# Fitting a nanobody to a WYL domain-containing protein

How can a binder grip a surface where aromatic rings lie among acidic and amide side chains? Rings offer surface to bury, while charged and polar groups need partners to replace the water they lose. This site, on a WYL domain-containing protein from Companilactobacillus, poses both problems at once.

Target sequence: MQKIQNDYEKNYHDIKFECTLTKLGVELFYKNNYPNMYLKKVNKVYYLYGGYNQEEFDYMVQYLITLGNNVKINYPQELKDAYLAELKRIIAQY

Starting nanobody: QVQLVESGGGLVQAGDSLRLSCAASGRNFKKARYGWFRQALGKEREFVAVIRVRKGNTYYTDSVKGRFTISRDNAKNTVYLQMNSLKPEDTAVYYCARLKFGAGDKYYLPSFYEYWGQGTQVTVSS

Computed backbone of the complex, before any changes:
Amino acid sequence: MQKIQNDYEKNYHDIKFECTLTKLGVELFYKNNYPNMYLKKVNKVYYLYGGYNQEEFDYMVQYLITLGNNVKINYPQELKDAYLAELKRIIAQY
Amino acid sequence: QVQLVESGGGLVQAGDSLRLSCAASGRNFKKARYGWFRQALGKEREFVAVIRVRKGNTYYTDSVKGRFTISRDNAKNTVYLQMNSLKPEDTAVYYCARLKFGAGDKYYLPSFYEYWGQGTQVTVSS
């Protein structure tokens, strides 16, 4: 029986996201994962998906940076853009 | 870093009210979630209430619903617990805590809180 979320829980994670992971990305997720992030495998492809909100946005970007080249952000576009902007800032240090 | 300081505890009679305050220092008050926990003598720390500061939505453990209200004041970086209709069973040390970012729906678990106050004693006599 699936747990029924209360109204607080339903109203907390209003932005959905999805990423494609490499096999190593899946291993990294198992080593350091967080609530409301889930894995699925569809046709031999691994996906990381779940929800977040604006308070967690910077946290989400930093978490996804830790996955390195083992993650590809599918949506939302705002998250992808922020991830790419953070990579540009990292490169600019050199 | 973040420091949390509770105040407002004391000795009261059953049926009385108390208001606890939790003054928060440090960054990101408006982005954070705060919880109240309590620990009675000889028992484990238990969840009481949580607030999402940005939007003000709240959740309560069943035994305090309708009697306790968690709230915040953004100007003072302070979280409150208004406790009405107090019962002897509410006797405990009350702790304010700040939830980790990324904790999701685990607001009821102490291990998902990264900063804790020192606690304030609430004693409710018959």

Numbering is sequential along each chain, with no antibody scheme, and residues are the nanobody's unless assigned to the target. All structures and outcomes here are computed, not measured at the bench. Each variant is compared with the template, the best design so far, which changes only where stated.

## Tyrosine in place of Arg52, aspartate in place of Phe112

The predicted effect is strongly negative, and no reliable binding mode emerges. In the template, Arg52 (CDR2) forms a salt bridge with target Glu55, while Phe112 (CDR3) rests against target Pro35. Losing either the charge pair or the nonpolar contact could be responsible.

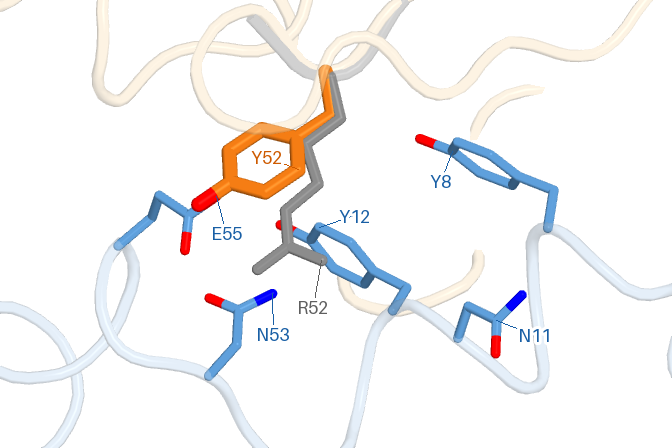
Tyrosine (orange) in place of Arg52 (gray), overlaid on the template's pose near target Asn11, Tyr12 and Glu55 (blue). Each close-up shows one of several predicted models, with close polar atoms joined by dashes; the text goes by what most predictions agree on, which may be fewer bonds.

## Isoleucine in place of Arg52, aspartate in place of Lys106

This variant underperforms badly in silico and cannot be placed with confidence. Isoleucine can reproduce neither Arg52's salt bridge nor its hydrogen bond to the backbone of target Asn11. Aspartate also shortens a CDR3 side chain that touched target Pro35, and reverses its charge.

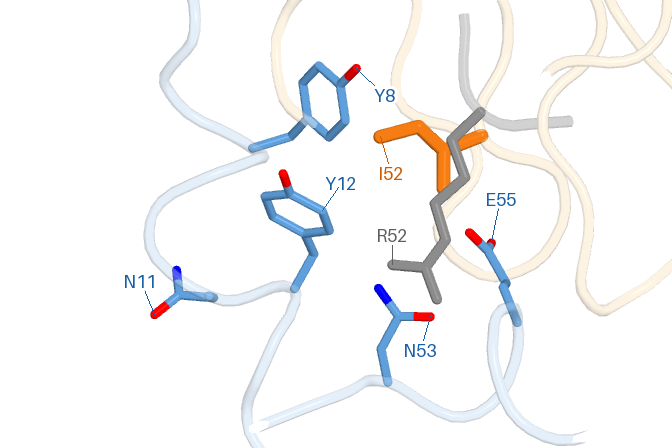
Isoleucine in place of Arg52, with target Asn11, Tyr12 and Glu55.

## Tyrosine in place of Gly104

This single mutation is predicted to be severely damaging, leaving the pose uncertain. Gly104 in CDR3 grazes target Tyr12, His13, Pro35, Asn36 and Glu56. A ring probably does not fit there, or the loop needs glycine's backbone freedom.

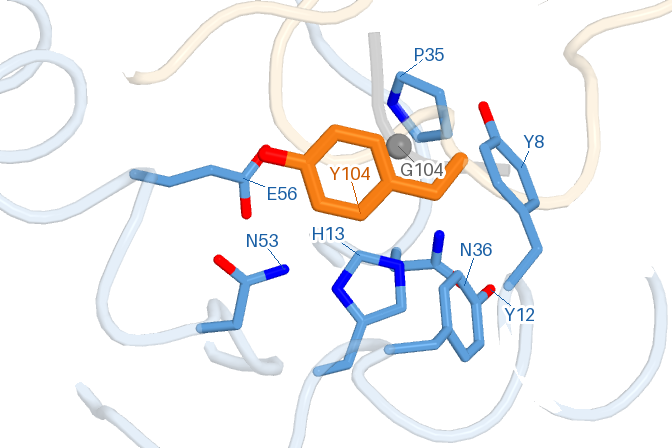
Tyrosine in place of Gly104, with target Tyr12, His13, Pro35 and Glu56.

## Serine in place of Arg54, leucine in place of Phe101

Predicted binding weakens sharply, with no dependable structure. The pair removes a CDR2 salt bridge to target Glu55 and a CDR3 ring that lay against target Tyr59. Either loss could matter.

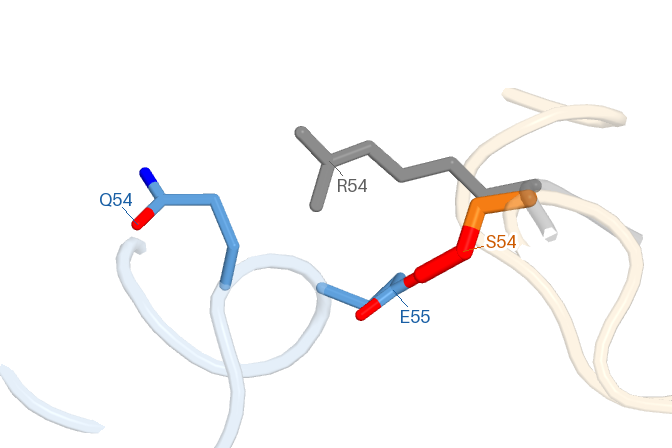
Serine in place of Arg54, with target Gln54 and Glu55.

## Valine in place of Gly102, isoleucine in place of Ala103

The computed effect is heavily negative, and the pose is unresolved. Both original residues only brush the target around its Pro35. Adjacent beta-branched side chains, which are bulky close to the backbone, may distort CDR3.

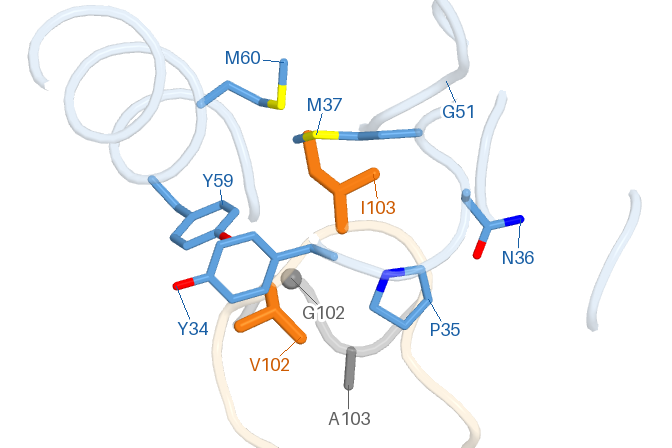
Valine and isoleucine in place of Gly102 and Ala103, overlaid on the template's pose near target Tyr34 and Pro35.

## Histidine in place of Tyr59, methionine in place of Gly102

This variant outperforms in silico and becomes the template. Where glycine hardly made contact, Met102 nestles against target Tyr34, Tyr59 and Met60, and its backbone hydrogen-bonds to target Glu56. In CDR2, His59 keeps the old contact with target Tyr8 but drops those with target Asn6. Filling the hydrophobic patch is the likelier benefit, though neither mutation is tested alone.

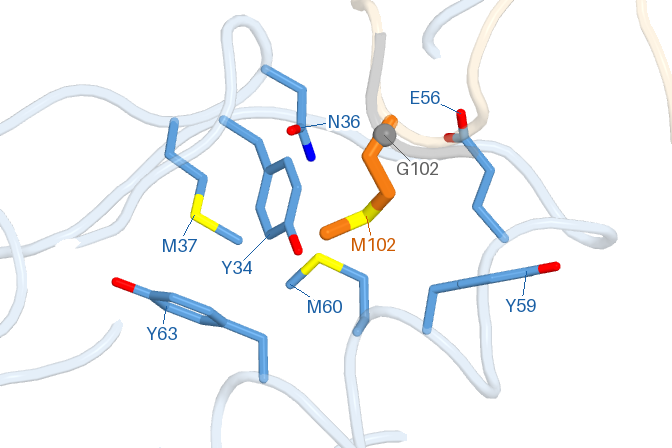
Methionine in place of Gly102, with target Tyr34, Glu56, Tyr59 and Met60.

## Tyrosine in place of Phe101

The mutation is predicted to be advantageous and is carried forward. The ring still meets target Tyr59 and now also touches target Glu56. Nearby, Met102 gains contact with target Asn36, and Phe112 with target Asn33. The hydroxyl may suit this polar edge, although no hydrogen bond from it is seen.

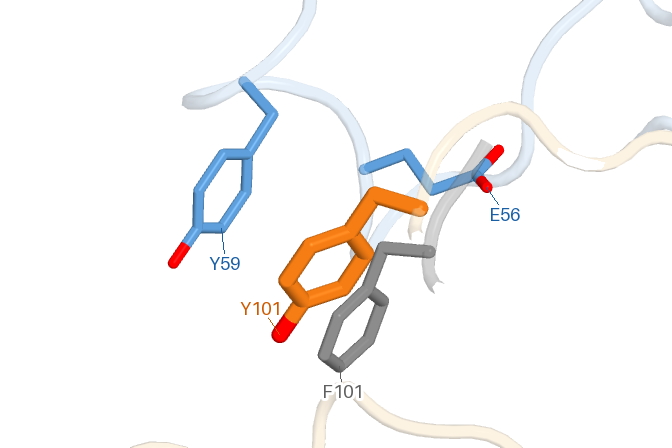
Tyrosine in place of Phe101, with target Glu56 and Tyr59.

## Tyrosine in place of His59, histidine in place of Phe112

The variant falls far below the template in silico and has no trustworthy pose. In the current model, His59 hydrogen-bonds to target Asn6, but the starting tyrosine did so too. Suspicion therefore leans toward the smaller, more polar ring at 112, where phenylalanine covered target Asn33 and Pro35.

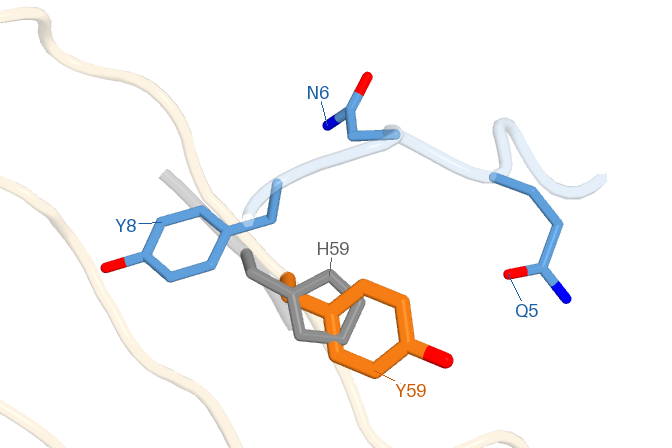
Tyrosine in place of His59, with target Asn6 and Tyr8.

## Leucine in place of Lys31, glycine in place of Arg54

These mutations are predicted to weaken binding greatly, and the complex becomes uncertain. Lys31 in CDR1 paired with target Asp58, while Arg54 hydrogen-bonded to target Gln54 and touched target Glu55. Removing both positive charges plausibly suits this acidic stretch poorly.

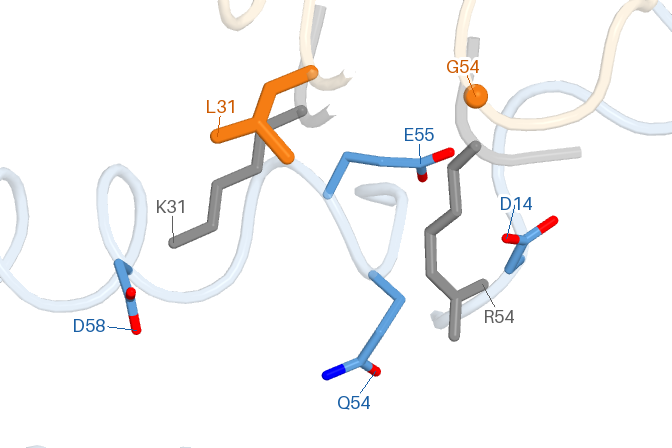
Leucine and glycine in place of Lys31 and Arg54, with target Gln54, Glu55 and Asp58.

## Phenylalanine in place of Tyr101, serine in place of Phe112

The predicted effect is large and negative. Phe101 gives up the contact with target Glu56, undoing the earlier gain, and Ser112 makes no lasting contact where the ring met target Asn33 and Pro35. A new salt bridge from Arg33 to target Glu55 does not compensate.

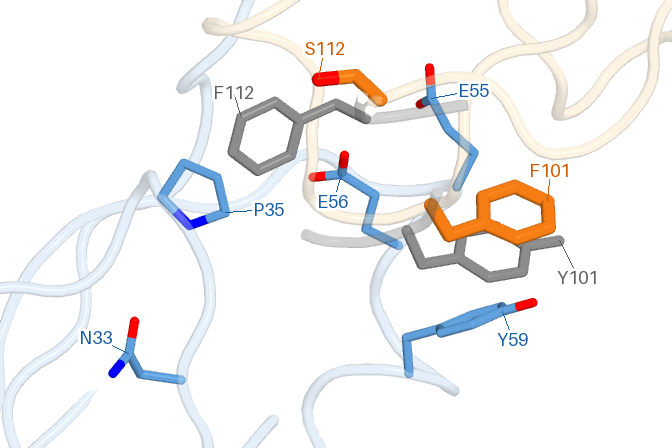
Phenylalanine and serine in place of Tyr101 and Phe112, with target Asn33, Pro35, Glu56 and Tyr59.

## Asparagine in place of Lys31, leucine in place of Met102

The pair is predicted to strengthen binding, and both mutations join the template. Leu102 keeps methionine's contacts and backbone hydrogen bond, and also presses against target Glu56 and Tyr59. Asn31 still touches target Glu55 but loses the salt bridge to target Asp58, so that bridge appears dispensable. A snugger leucine may explain the gain, though the mutations are not separated.

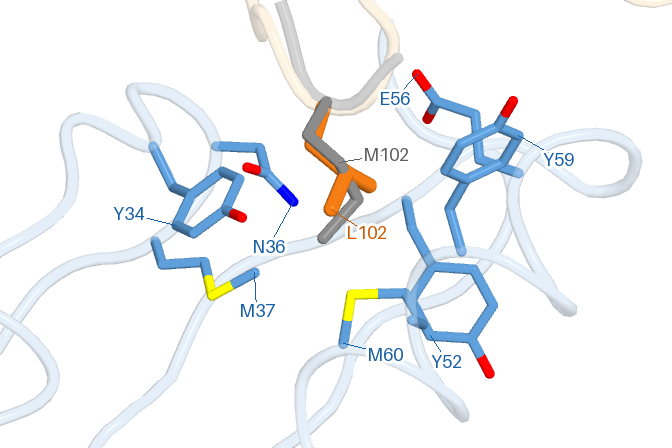
Leucine in place of Met102, with target Tyr34, Asn36, Glu56, Tyr59 and Met60.

## Phenylalanine in place of Lys55

This mutation underperforms in silico. Lys55 in CDR2 formed a salt bridge with target Asp14, whereas the ring only skims target Gln54 and Glu55. Arg52 loses its own bridge to target Asp14 as well, suggesting that this corner favors charge over hydrophobic bulk.

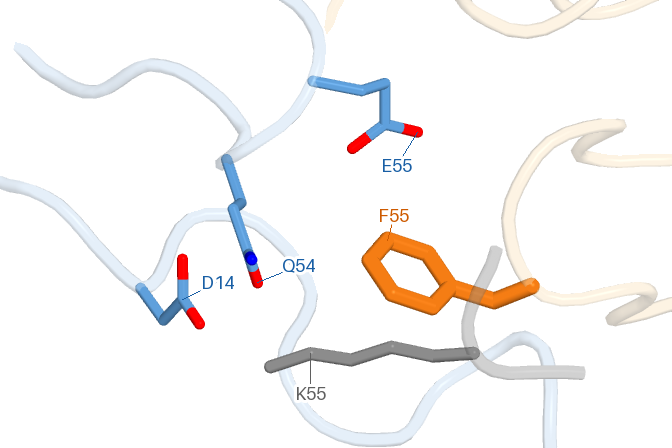
Phenylalanine in place of Lys55, with target Asp14, Gln54 and Glu55.

## Glutamate in place of Gly104, asparagine in place of Tyr107

The combination is predicted to be very damaging and yields no credible pose. Gly104's backbone hydrogen-bonded to target Tyr12, and Tyr107 leaned on target Tyr8. Glutamate may crowd the loop and repel target Glu56, while asparagine gives up an aromatic contact.

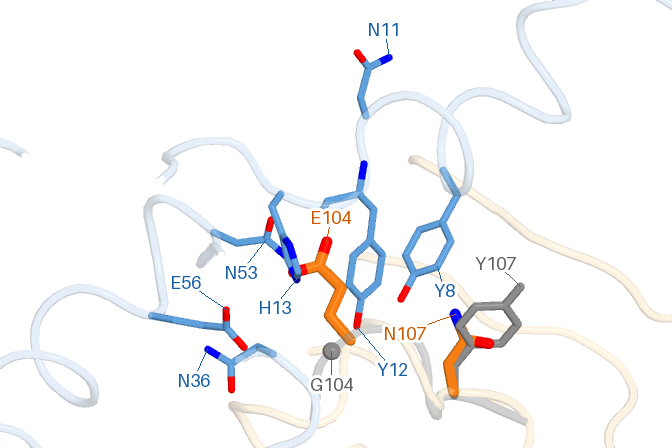
Glutamate and asparagine in place of Gly104 and Tyr107, overlaid on the template's pose near target Tyr8, Tyr12 and Glu56.

## Glutamate in place of Arg33, asparagine in place of Gly104

Modelled binding is much weaker. The nanobody shifts, and Asn104 trades glycine's backbone bond for contact with target Tyr12 and a hydrogen bond to target His13. In CDR1, Glu33 keeps arginine's hydrogen bond to target Tyr8 but leaves target Tyr12. Arg52 also loses its bridge to target Asp14, so the new contacts seem to cost established ones.

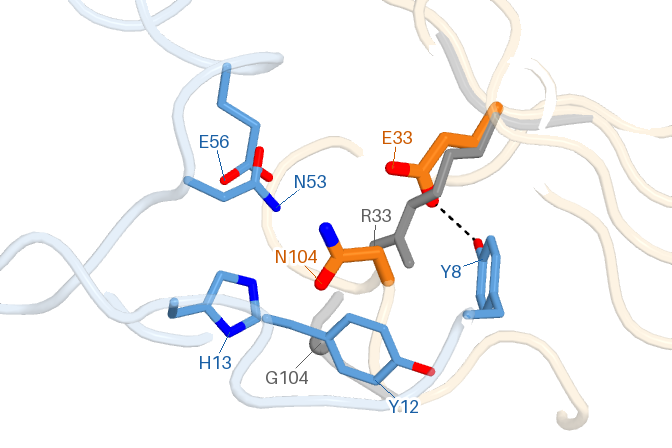
Glutamate and asparagine in place of Arg33 and Gly104, with the template overlaid on the new pose near target Tyr8, Tyr12 and His13.

## Isoleucine in place of Leu102, alanine in place of Asp105

This variant underperforms by a wide margin in silico, without a settled pose. Asp105 has no persistent target contact in the template, whereas Leu102 fills the hydrophobic patch. As with valine, beta branching at 102 may fit poorly, but aspartate could also be shaping the loop.

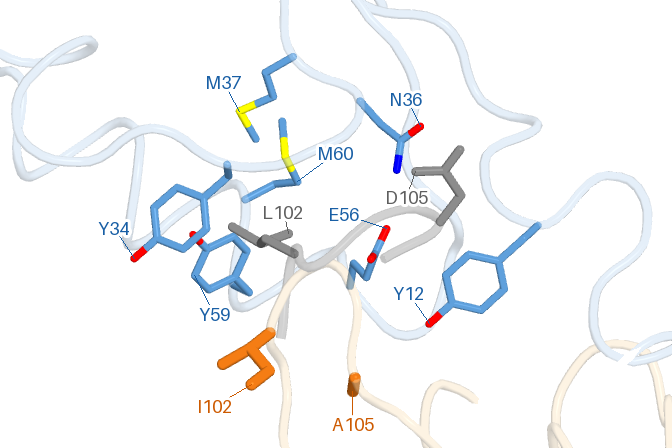
Isoleucine and alanine in place of Leu102 and Asp105, with target Tyr34, Tyr59 and Met60.

## Lysine in place of Arg52, histidine in place of Asn57

A steep loss of binding is predicted. Arg52 bridged target Asp14 and Glu55, but lysine turns to target Tyr8 and Tyr12. His57 settles against target Tyr8, which asparagine only grazed, and Lys55 loses its salt bridge. Charge alone may not substitute for arginine's broad guanidinium group.

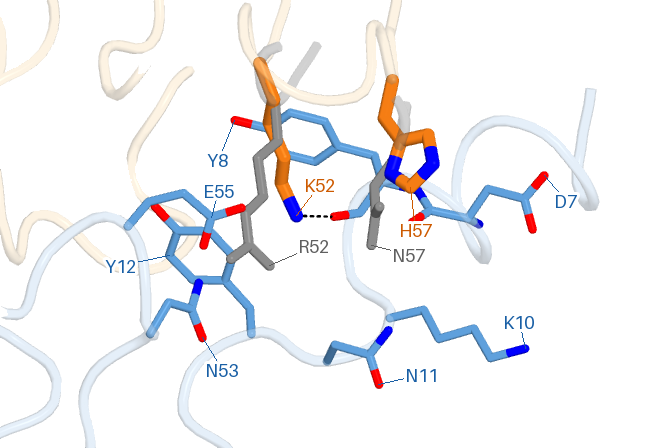
Lysine and histidine in place of Arg52 and Asn57, with target Tyr8, Tyr12 and Glu55.

## Tyrosine in place of Ala103, valine in place of Asp105

The predicted effect is deeply negative, and the binding mode is unclear. Ala103 sat lightly against target Tyr12, Pro35 and Glu56, and Asp105 had no stable partner. Lost contacts explain little here, so crowding or a reshaped loop is possible.

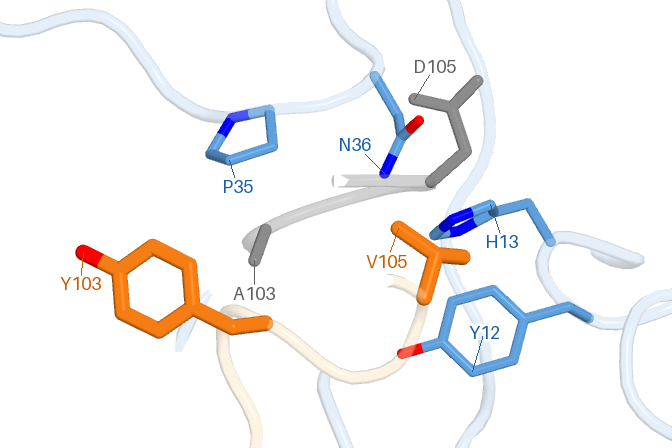
Tyrosine and valine in place of Ala103 and Asp105, with target Tyr12 and Pro35.

## Tyrosine in place of Asp105, glycine in place of Phe112

These mutations are predicted to weaken binding. Unlike aspartate, Tyr105 reaches target Pro35 and makes a backbone hydrogen bond to target Tyr12. However, Gly112 abandons target Asn33 and Pro35, and both Arg52 and Lys55 lose their bridges to target Asp14. The new ring may only partly offset these losses.

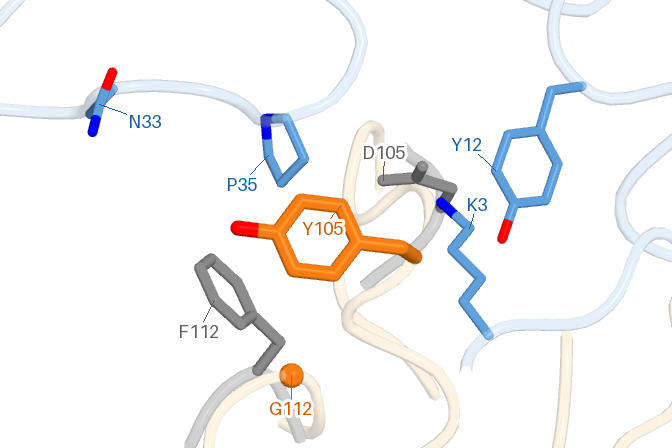
Tyrosine and glycine in place of Asp105 and Phe112, with target Tyr12, Asn33 and Pro35.

## The resulting design

The best design carries Asn31, His59, Tyr101 and Leu102. It far outperforms the starting nanobody in silico, and its interface is predicted with confidence.

Final sequence: QVQLVESGGGLVQAGDSLRLSCAASGRNFKNARYGWFRQALGKEREFVAVIRVRKGNTHYTDSVKGRFTISRDNAKNTVYLQMNSLKPEDTAVYYCARLKYLAGDKYYLPSFYEYWGQGTQVTVSS

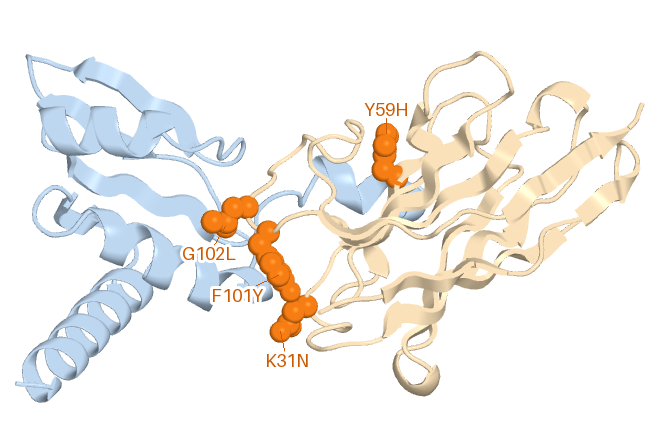
The final complex, with the target pale blue, the nanobody pale orange and the mutated side chains as orange spheres.

## What this target asks of a binder

The predictions favor a hydrophobic anchor in CDR3: leucine at 102 against target Tyr34, Tyr59 and Met60, tyrosine at 101 beside it, and phenylalanine at 112 over target Pro35. In CDR2, they favor positive charge, with Arg52 and Lys55 facing target Asp14, and Arg52 and Arg54 meeting target Glu55. Arg33, Val50, His59 and Tyr107 surround target Tyr8.

The predictions disfavor enlarging Gly104 or Ala103, beta branching at 102, replacing Phe112 with small or polar residues, and removing CDR2's basic side chains. Only the preferences at 55, 101 and 104 rest on single mutations. The others come from pairs and are less certain.